The starting design was an antibody Fv set against the bacterial ATP synthase epsilon chain. All structures and binding outcomes described here were predictions, computed rather than measured by experiment.

Target: MAEMTVDVISPEKPLYSGKATAVTARAWDGELGIKPGHAPMLTRLGTGEVRIQSGGETMRFAVQSGFLEVADNHVVILSEKAVAVEEAQWVKAADIEAVIKQLAETTDVARREELEQTLSWMRACEKLQAHVKK

Starting design: VH: QVQLVQSGAEVKKPGSSVKVSCKASGGNLDDFTINWVRQAPGQGLEWMGGIIPLYDVINYAQKFQGRVTITADKSTSTAYMELSSLRSEDTAVYYCARGPRLLSGKRFALDVWGQGTTVTVSS VL: QSVLTQPPSASGTPGQRVTISCSGSSSKIGVLGVNWYQQLPGTAPKLLIYDYNKRPSGVPDRFSGSKSGTSASLAISGLQSEDEADYYCAALDLSRFYWVFGGGIKLTVL

Here is the predicted structure of the unmutated complex.
Amino acid sequence: MAEMTVDVISPEKPLYSGKATAVTARAWDGELGIKPGHAPMLTRLGTGEVRIQSGGETMRFAVQSGFLEVADNHVVILSEKAVAVEEAQWVKAADIEAVIKQLAETTDVARREELEQTLSWMRACEKLQAHVKK
Amino acid sequence: QVQLVQSGAEVKKPGSSVKVSCKASGGNLDDFTINWVRQAPGQGLEWMGGIIPLYDVINYAQKFQGRVTITADKSTSTAYMELSSLRSEDTAVYYCARGPRLLSGKRFALDVWGQGTTVTVSS
Amino acid sequence: QSVLTQPPSASGTPGQRVTISCSGSSSKIGVLGVNWYQQLPGTAPKLLIYDYNKRPSGVPDRFSGSKSGTSASLAISGLQSEDEADYYCAALDLSRFYWVFGGGIKLTVL
């Protein structure tokens, strides 16, 4: 079975370093899948889920803002913010609604961008939680 | 061991363009990035832009957007930086430097530098 | 845009330990580490420290680096006259994939 080496790196700690048969990530323009033999590629990541398949298991992460590079069966994901599904904090609908309300009341460009990043992260965590029984 | 060798000093008139070359030896341009950094007399280091030759992906510092063009020729292992509409404040030493691809996963530094190319803009 | 800020100058006498600081404008600037460069007069910069505290091969162990919050420091112990140079901190900004340099600090050895 062909395999890749994969590293998922965040400022606080490496979140994954090991082998994989497939990696799925959210690029800026859509979802992408990487398997052994993938051509060299560099892409900007959006906010969303990264999935790593290894040995019949799927490991899941939320990531926000970063880059993915693949070449020679090696994948590196560099992300400013990332969390494994097991460590993700629970996100409630009320929390999301509060950020939406703040965004509606904010006109400063820098503050709006900050709130939009927060909202995008919360939505990614919400989707990640859907894979975990409550 | 990768080495970066740059083209020689240039004297230019205001309004003209300069194109500086940076030849990499001892390595493959597909394995790293090439970055351009300038230093005016008595001043600090200022990043101008860089290229990832494998992907032909180019980033420019906003200050130089529209005036700088960075390219690479993989067949000659040479990167180029061209600065147009030269002004006296463009008088500086221009360096090329090797940076990593993200694939390195570590050592995010400009670790190999060319010798520098002095560009003098005077009338 | 992210900024790295350094004091303009520092000084010391041979044998002393001096510390040079570098402050980031945001938490994002140091995600991939902060690096230190030495530039002797008339020469290209030379990498001294990468990823806050790691030395490339050939750099003496009297050069060391550290991190505190959004700040990085370069320490030079056993100061020598040959250490008189300009020192720059630098980092790769992950959000836009560009290099940021501090303004540089002139170290004088008295």

Binder residues carry H: or L: for the heavy or light chain, target residues have no prefix, and numbering is sequential along each chain.

The Fv lay across a face made mostly of strands. On the heavy side, Glu69 made a salt bridge with H:Arg101 and hydrogen bonds with H:Tyr55 and the backbone of H:Leu102 and H:Leu103. The light chain covered Pro11, Phe67 and Leu78, with polar links to Arg44 and Glu80.

## Mutant 1: H:Y55V/H:R101N

H:Tyr55 rested on Pro40, Met41 and Leu42, and shared Glu69 with H:Arg101. The calculation strongly disfavored the mutant and could not place it reliably. Shortening two partners of Glu69 at once probably removed too much support.

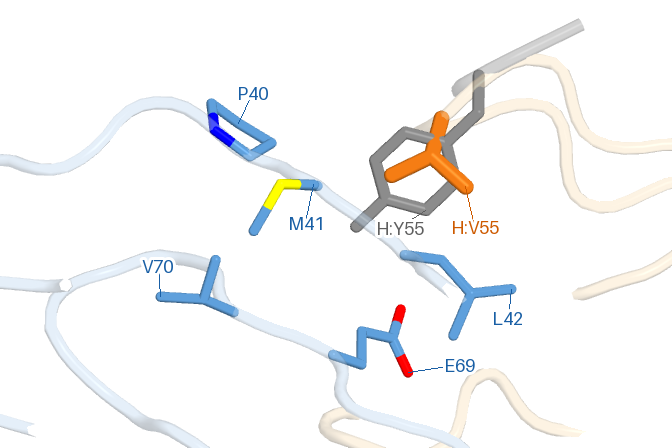
H:Y55V near Pro40, Leu42 and Glu69, with the old side chain gray, the new one orange and target residues blue. Each close-up shows one of several predicted models, with close polar atoms joined by dashes; the text follows the consensus of the predictions, so the two can differ.

## Mutant 2: H:L102W/H:L103D

In CDR-H3, H:Leu102 touched Phe67, while H:Leu103 lay against Glu69, Ala71, His74 and Val76. Predicted affinity decreased sharply, and no dependable binding mode emerged. Aspartate may have repelled Glu69, or tryptophan may have crowded the loop away from the strand.

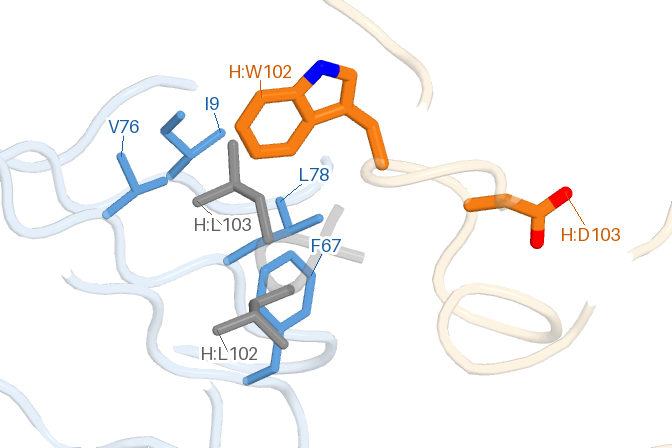
H:L102W/H:L103D with Ile9, Phe67, Val76 and Leu78, the parent overlaid on the mutant's pose.

## Mutant 3: H:L54F/H:L102V

H:Leu54 sat on Pro40, and H:Leu102 on Phe67. This pair of changes underperformed in silico. Phenylalanine kept Pro40, but valine met Leu42 and Glu69 without the former backbone bond, and H:Arg101 switched its salt bridge to Asp72. Valine's branching near the backbone may have rearranged the loop.

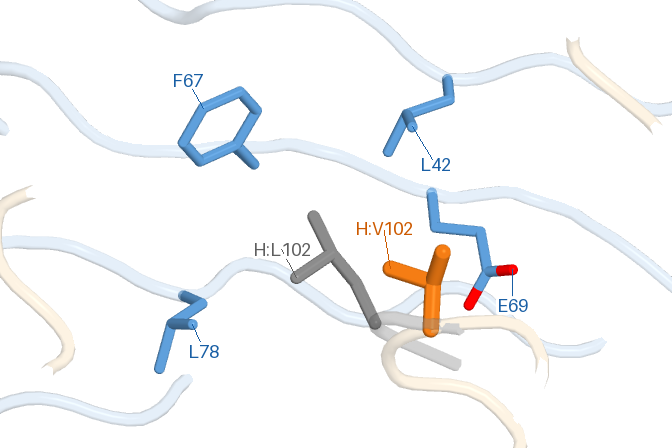
H:L102V among Leu42, Phe67, Glu69 and Leu78.

## Mutant 4: L:I29S/L:V31L

In CDR-L1, L:Ile29 had no lasting target contact, and L:Val31 leaned on Pro11. The calculation favored this mutant, which became the parent sequence.

L:Ser29 only grazed Glu80, as L:Leu31 did Pro11, while L:Leu94 gained packing against Pro11. The contact of H:Leu54 with Pro40, the salt bridge from L:Lys28 to Glu80 and the bond from L:Ser95 to Arg44 all disappeared. These contacts did not readily explain the gain.

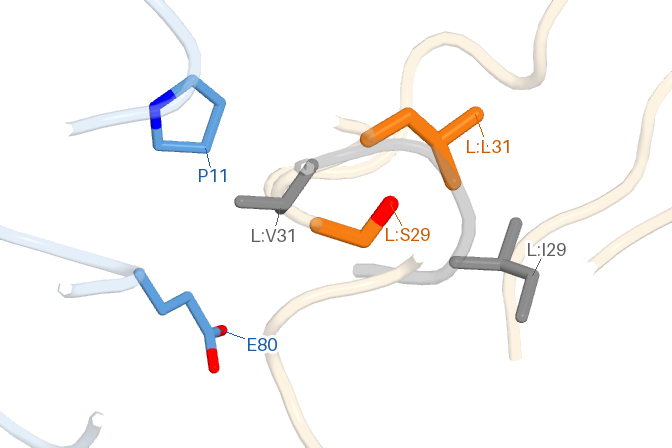
L:I29S/L:V31L beside Pro11 and Glu80.

## Mutant 5: H:V57W/H:L103T

H:Val57 scarcely reached Leu42, whereas H:Leu103 lay along Glu69, Val70, Ala71 and His74. Predicted affinity increased, and both changes were carried forward.

Tryptophan spread over Leu42 and Phe67. Threonine preserved leucine's contacts and added Val76, a side-chain hydrogen bond to Glu69 and a backbone bond to His74. A broad ring plausibly suited the hydrophobic patch, and a small hydroxyl the nearby carboxylate, but their contributions were not separated.

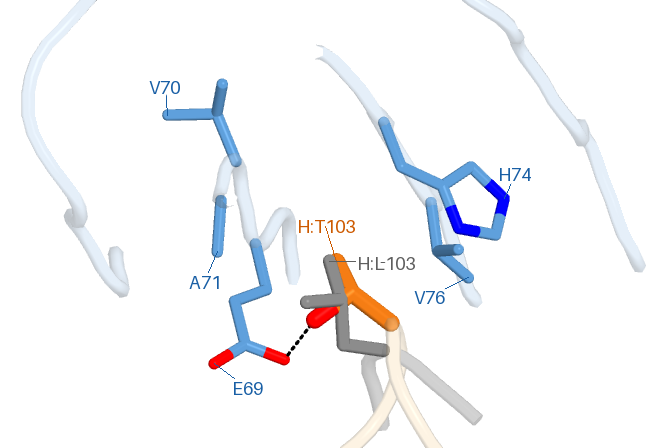
H:L103T against Glu69, Val70, Ala71, His74 and Val76.

## Mutant 6: H:R101W/L:L31I

H:Arg101 paired with Glu69, and L:Leu31 brushed Pro11. In silico, the mutant badly underperformed the parent sequence. The Fv shifted, putting tryptophan on Leu42, Phe67, Glu69 and Leu78, and isoleucine on Lys13 and Pro14. H:Tyr55 lost its bond to Glu69. The new packing apparently could not replace the polar interactions there.

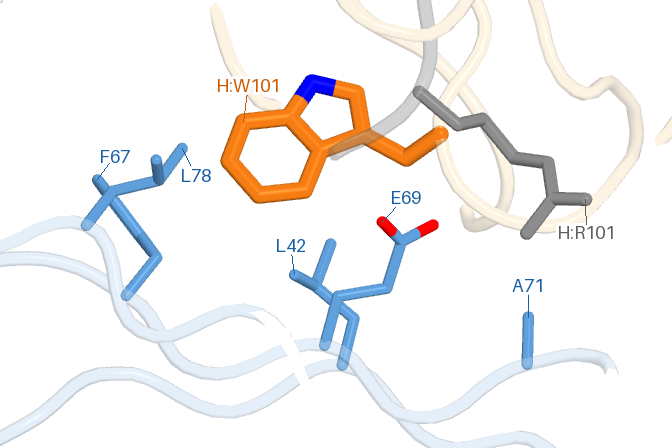
H:R101W with Leu42, Phe67, Glu69 and Leu78.

## Mutant 7: H:D31S/H:W57T

H:Asp31 made no persistent contact, while H:Trp57 covered Leu42 and Phe67. The changes were disfavored by the calculation. Serine also stayed clear of the target, and threonine merely skimmed Leu42, so the missing ring was the likelier cause.

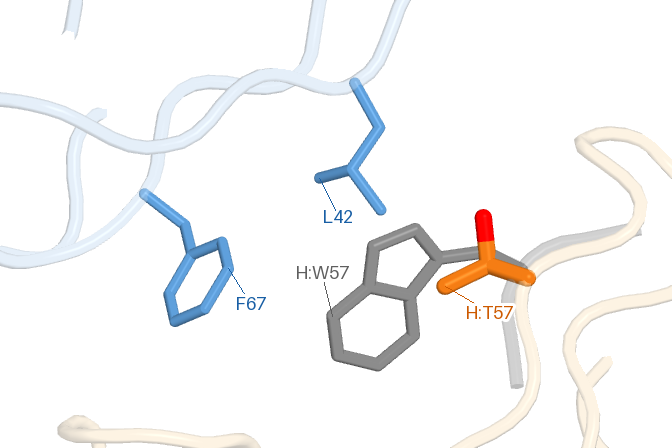
H:W57T beside Leu42 and Phe67.

## Mutant 8: H:W57T/L:V34M

The ring over Leu42 and Phe67 was replaced here together with L:Val34, which had no stable target partner. Predicted affinity decreased. Neither new residue engaged the target, and L:Leu94 lost Pro11 and Glu80, although other light-chain residues picked them up. The change shared with mutant 7 again suggested that the tryptophan mattered.

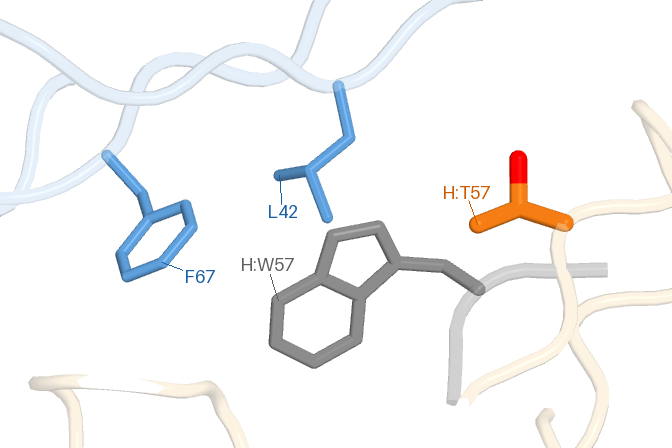
Leu42 and Phe67 with the H:W57T change.

## Mutant 9: H:R101K/H:T103M

H:Arg101 held Glu69 by charge, and H:Thr103 hydrogen-bonded to Glu69 and His74. The mutant was heavily disfavored by the calculation. Lysine hardly touched Glu69, and methionine kept the packing but, of the hydrogen bonds, only the backbone one to Glu69. Positive charge and bulk seemed insufficient without the bonding geometry of arginine and threonine.

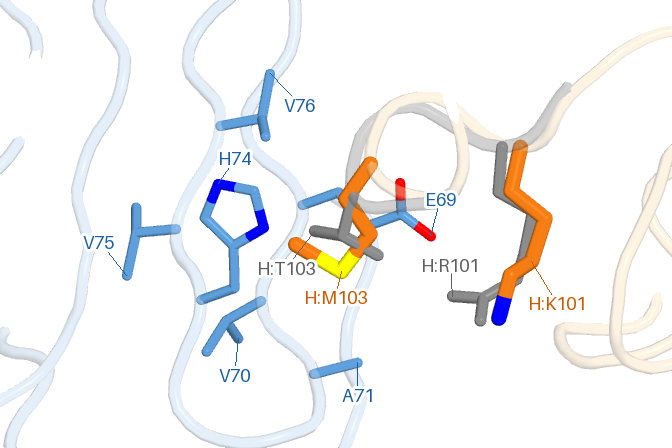
H:R101K/H:T103M around Glu69, Ala71, His74 and Val76.

## Mutant 10: H:L102V/L:S95Y

In this parent sequence, H:Leu102 contacted Phe67, Glu69, Val76 and Leu78, and L:Ser95 made a backbone bond to Glu80. A large decrease in predicted affinity followed. Both positions kept their backbone bonds, but valine lost Phe67 and tyrosine settled against Glu80. Valine's shorter reach may have contributed, though such modest differences did not explain the size of the drop.

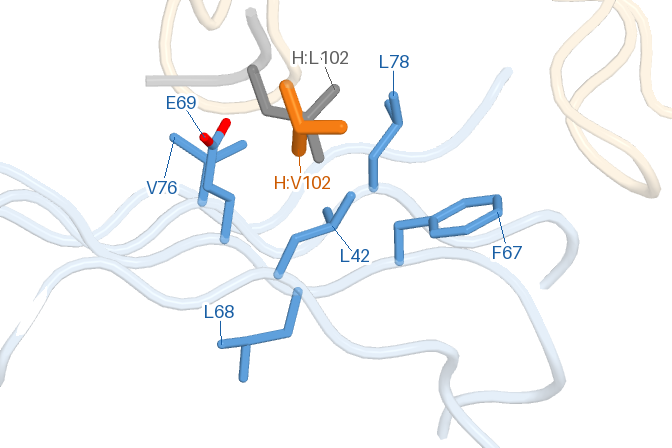
H:L102V near Phe67, Glu69, Val76 and Leu78.

## Mutant 11: L:L94I/L:R96S

In CDR-L3, L:Leu94 touched Pro11, Leu78 and Glu80, while L:Arg96 had no regular contact. This mutant outperformed the parent sequence in silico and replaced it.

Isoleucine kept the same partners, and serine lightly touched Arg44 and Phe67. Elsewhere, H:Leu54 regained Pro40 and L:Phe97 reached Leu42. Removing a positive charge near Arg44 may have eased repulsion, or isoleucine may have fitted more snugly.

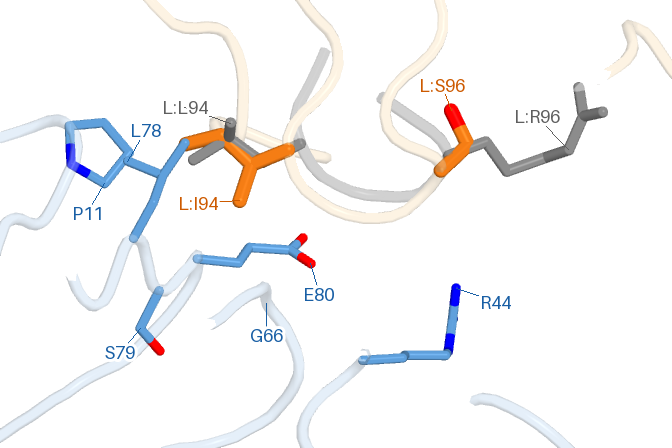
L:L94I/L:R96S with Pro11, Arg44, Leu78 and Glu80.

## Mutant 12: H:W57T/L:I94V

H:Trp57 lay over Leu42 and Phe67, and L:Ile94 spanned Pro11, Leu78 and Glu80. The calculation disfavored the smaller pair. Threonine made no consistent contact and valine retained only Leu78, so thinner packing at either site could have been responsible.

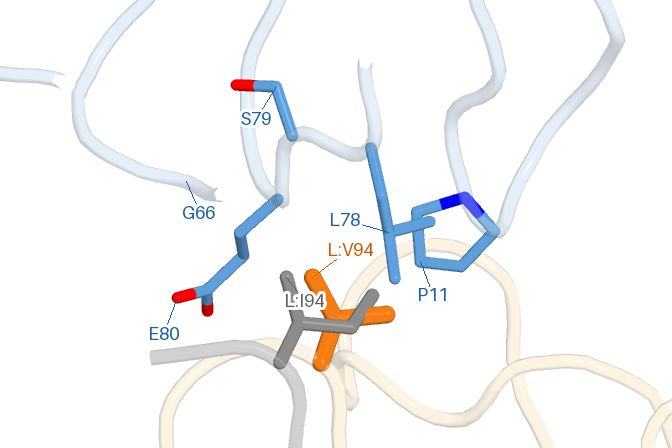
L:I94V near Pro11, Leu78 and Glu80.

## Mutant 13: H:R101Y/L:K28T

H:Arg101 formed the salt bridge with Glu69, whereas L:Lys28 only just reached Glu80. Predicted affinity fell steeply, leaving the Fv without a trustworthy placement. Because the lysine's contact was already marginal, losing the arginine was the more plausible cause.

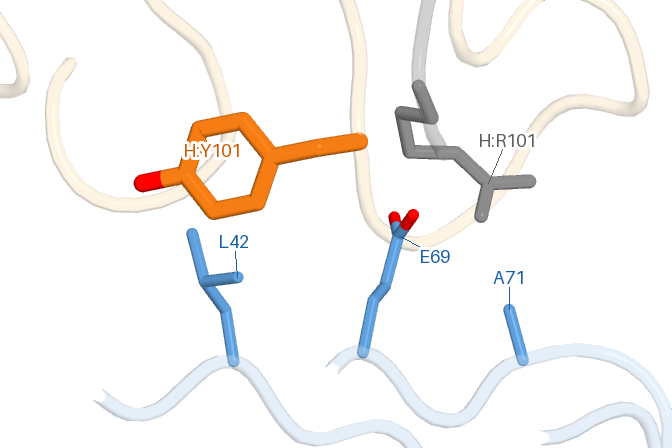
H:R101Y beside Leu42, Glu69 and Ala71.

## Mutant 14: H:R101G/L:I94Y

H:Arg101 engaged Glu69, and L:Ile94 nestled against Pro11, Leu78 and Glu80. The mutant underperformed by a wide margin in silico. Its position on the target was too uncertain to assign contacts. Glycine could form no salt bridge and may have loosened CDR-H3, while tyrosine may have overfilled the light-chain site.

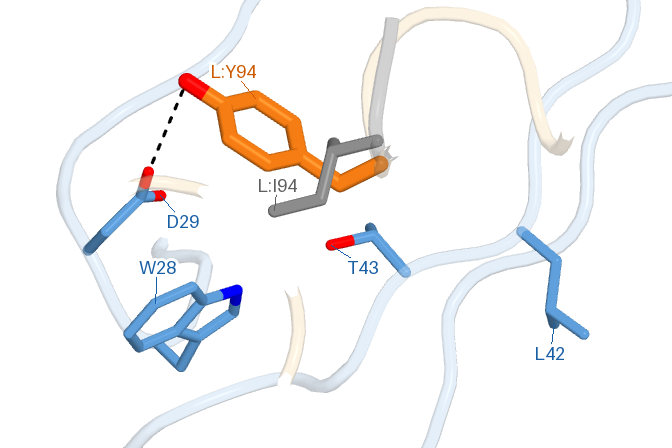
L:I94Y with Trp28, Asp29, Leu42 and Thr43, the parent overlaid on the mutant's pose.

## Mutant 15: H:Y55F/H:L102N

H:Tyr55 covered Pro40, Met41 and Leu42, H:Leu102 touched Val76 and Leu78, and both hydrogen-bonded to Glu69. The calculation disfavored these changes strongly.

Phenylalanine retained the packing but had no hydroxyl to offer, and asparagine lost steady contact. H:Thr103 also lost its bonds to Glu69, which gained a salt bridge with H:Arg107. The missing hydroxyl, or a polar amide facing hydrophobic residues, probably disrupted the network.

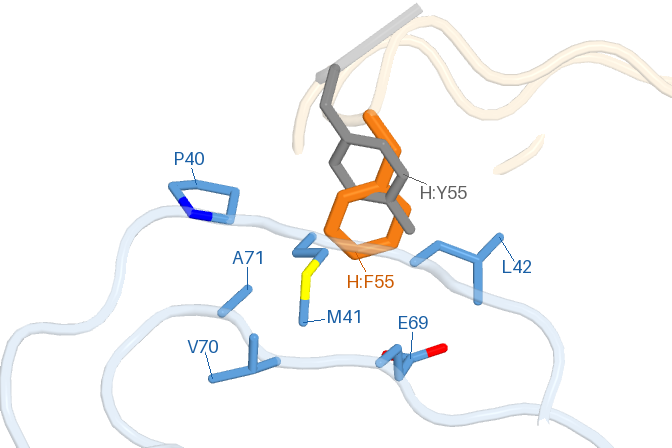
H:Y55F against Pro40, Met41, Leu42 and Glu69.

## The resulting design and the target's preferences

The best design was mutant 11, carrying H:V57W/H:L103T/L:I29S/L:V31L/L:L94I/L:R96S. It far outperformed the start in silico, and its interface was modelled with confidence.

Final design: VH: QVQLVQSGAEVKKPGSSVKVSCKASGGNLDDFTINWVRQAPGQGLEWMGGIIPLYDWINYAQKFQGRVTITADKSTSTAYMELSSLRSEDTAVYYCARGPRLTSGKRFALDVWGQGTTVTVSS VL: QSVLTQPPSASGTPGQRVTISCSGSSSKSGLLGVNWYQQLPGTAPKLLIYDYNKRPSGVPDRFSGSKSGTSASLAISGLQSEDEADYYCAALDISSFYWVFGGGIKLTVL

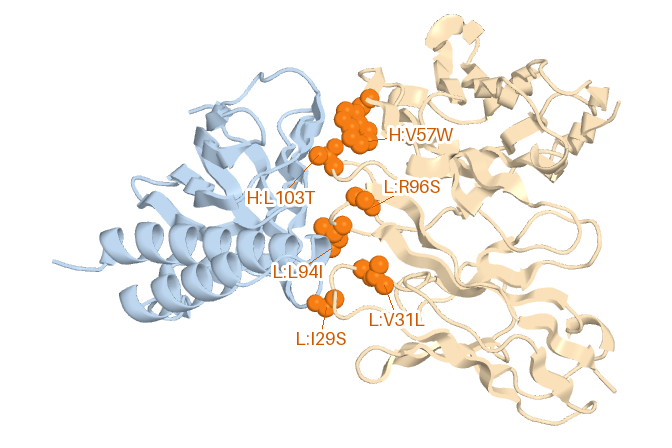
The final complex, with the target pale blue, the binder pale orange and side chains that differ from the start as orange spheres.

Above all, the predictions favored surrounding Glu69 with polar partners: arginine at H:101, the hydroxyls of H:Tyr55 and H:Thr103, and the CDR-H3 backbone. Around that center they favored hydrophobic cover, with H:Trp57 and L:Phe97 over Leu42 and Phe67, H:Leu102 against Val76 and Leu78, and L:Ile94 on Pro11 and Leu78. A small neutral residue at L:96 appeared to suit the surroundings of Arg44, while the salt bridge to Glu80 seemed dispensable.

The calculation disfavored every mutant that replaced H:Arg101, even with lysine, and every one that replaced H:Tyr55 or H:Leu102. It also argued against aspartate or methionine at H:103, threonine at H:57, and valine or tyrosine at L:94. Because all changes came in pairs, each single-position preference remained an inference.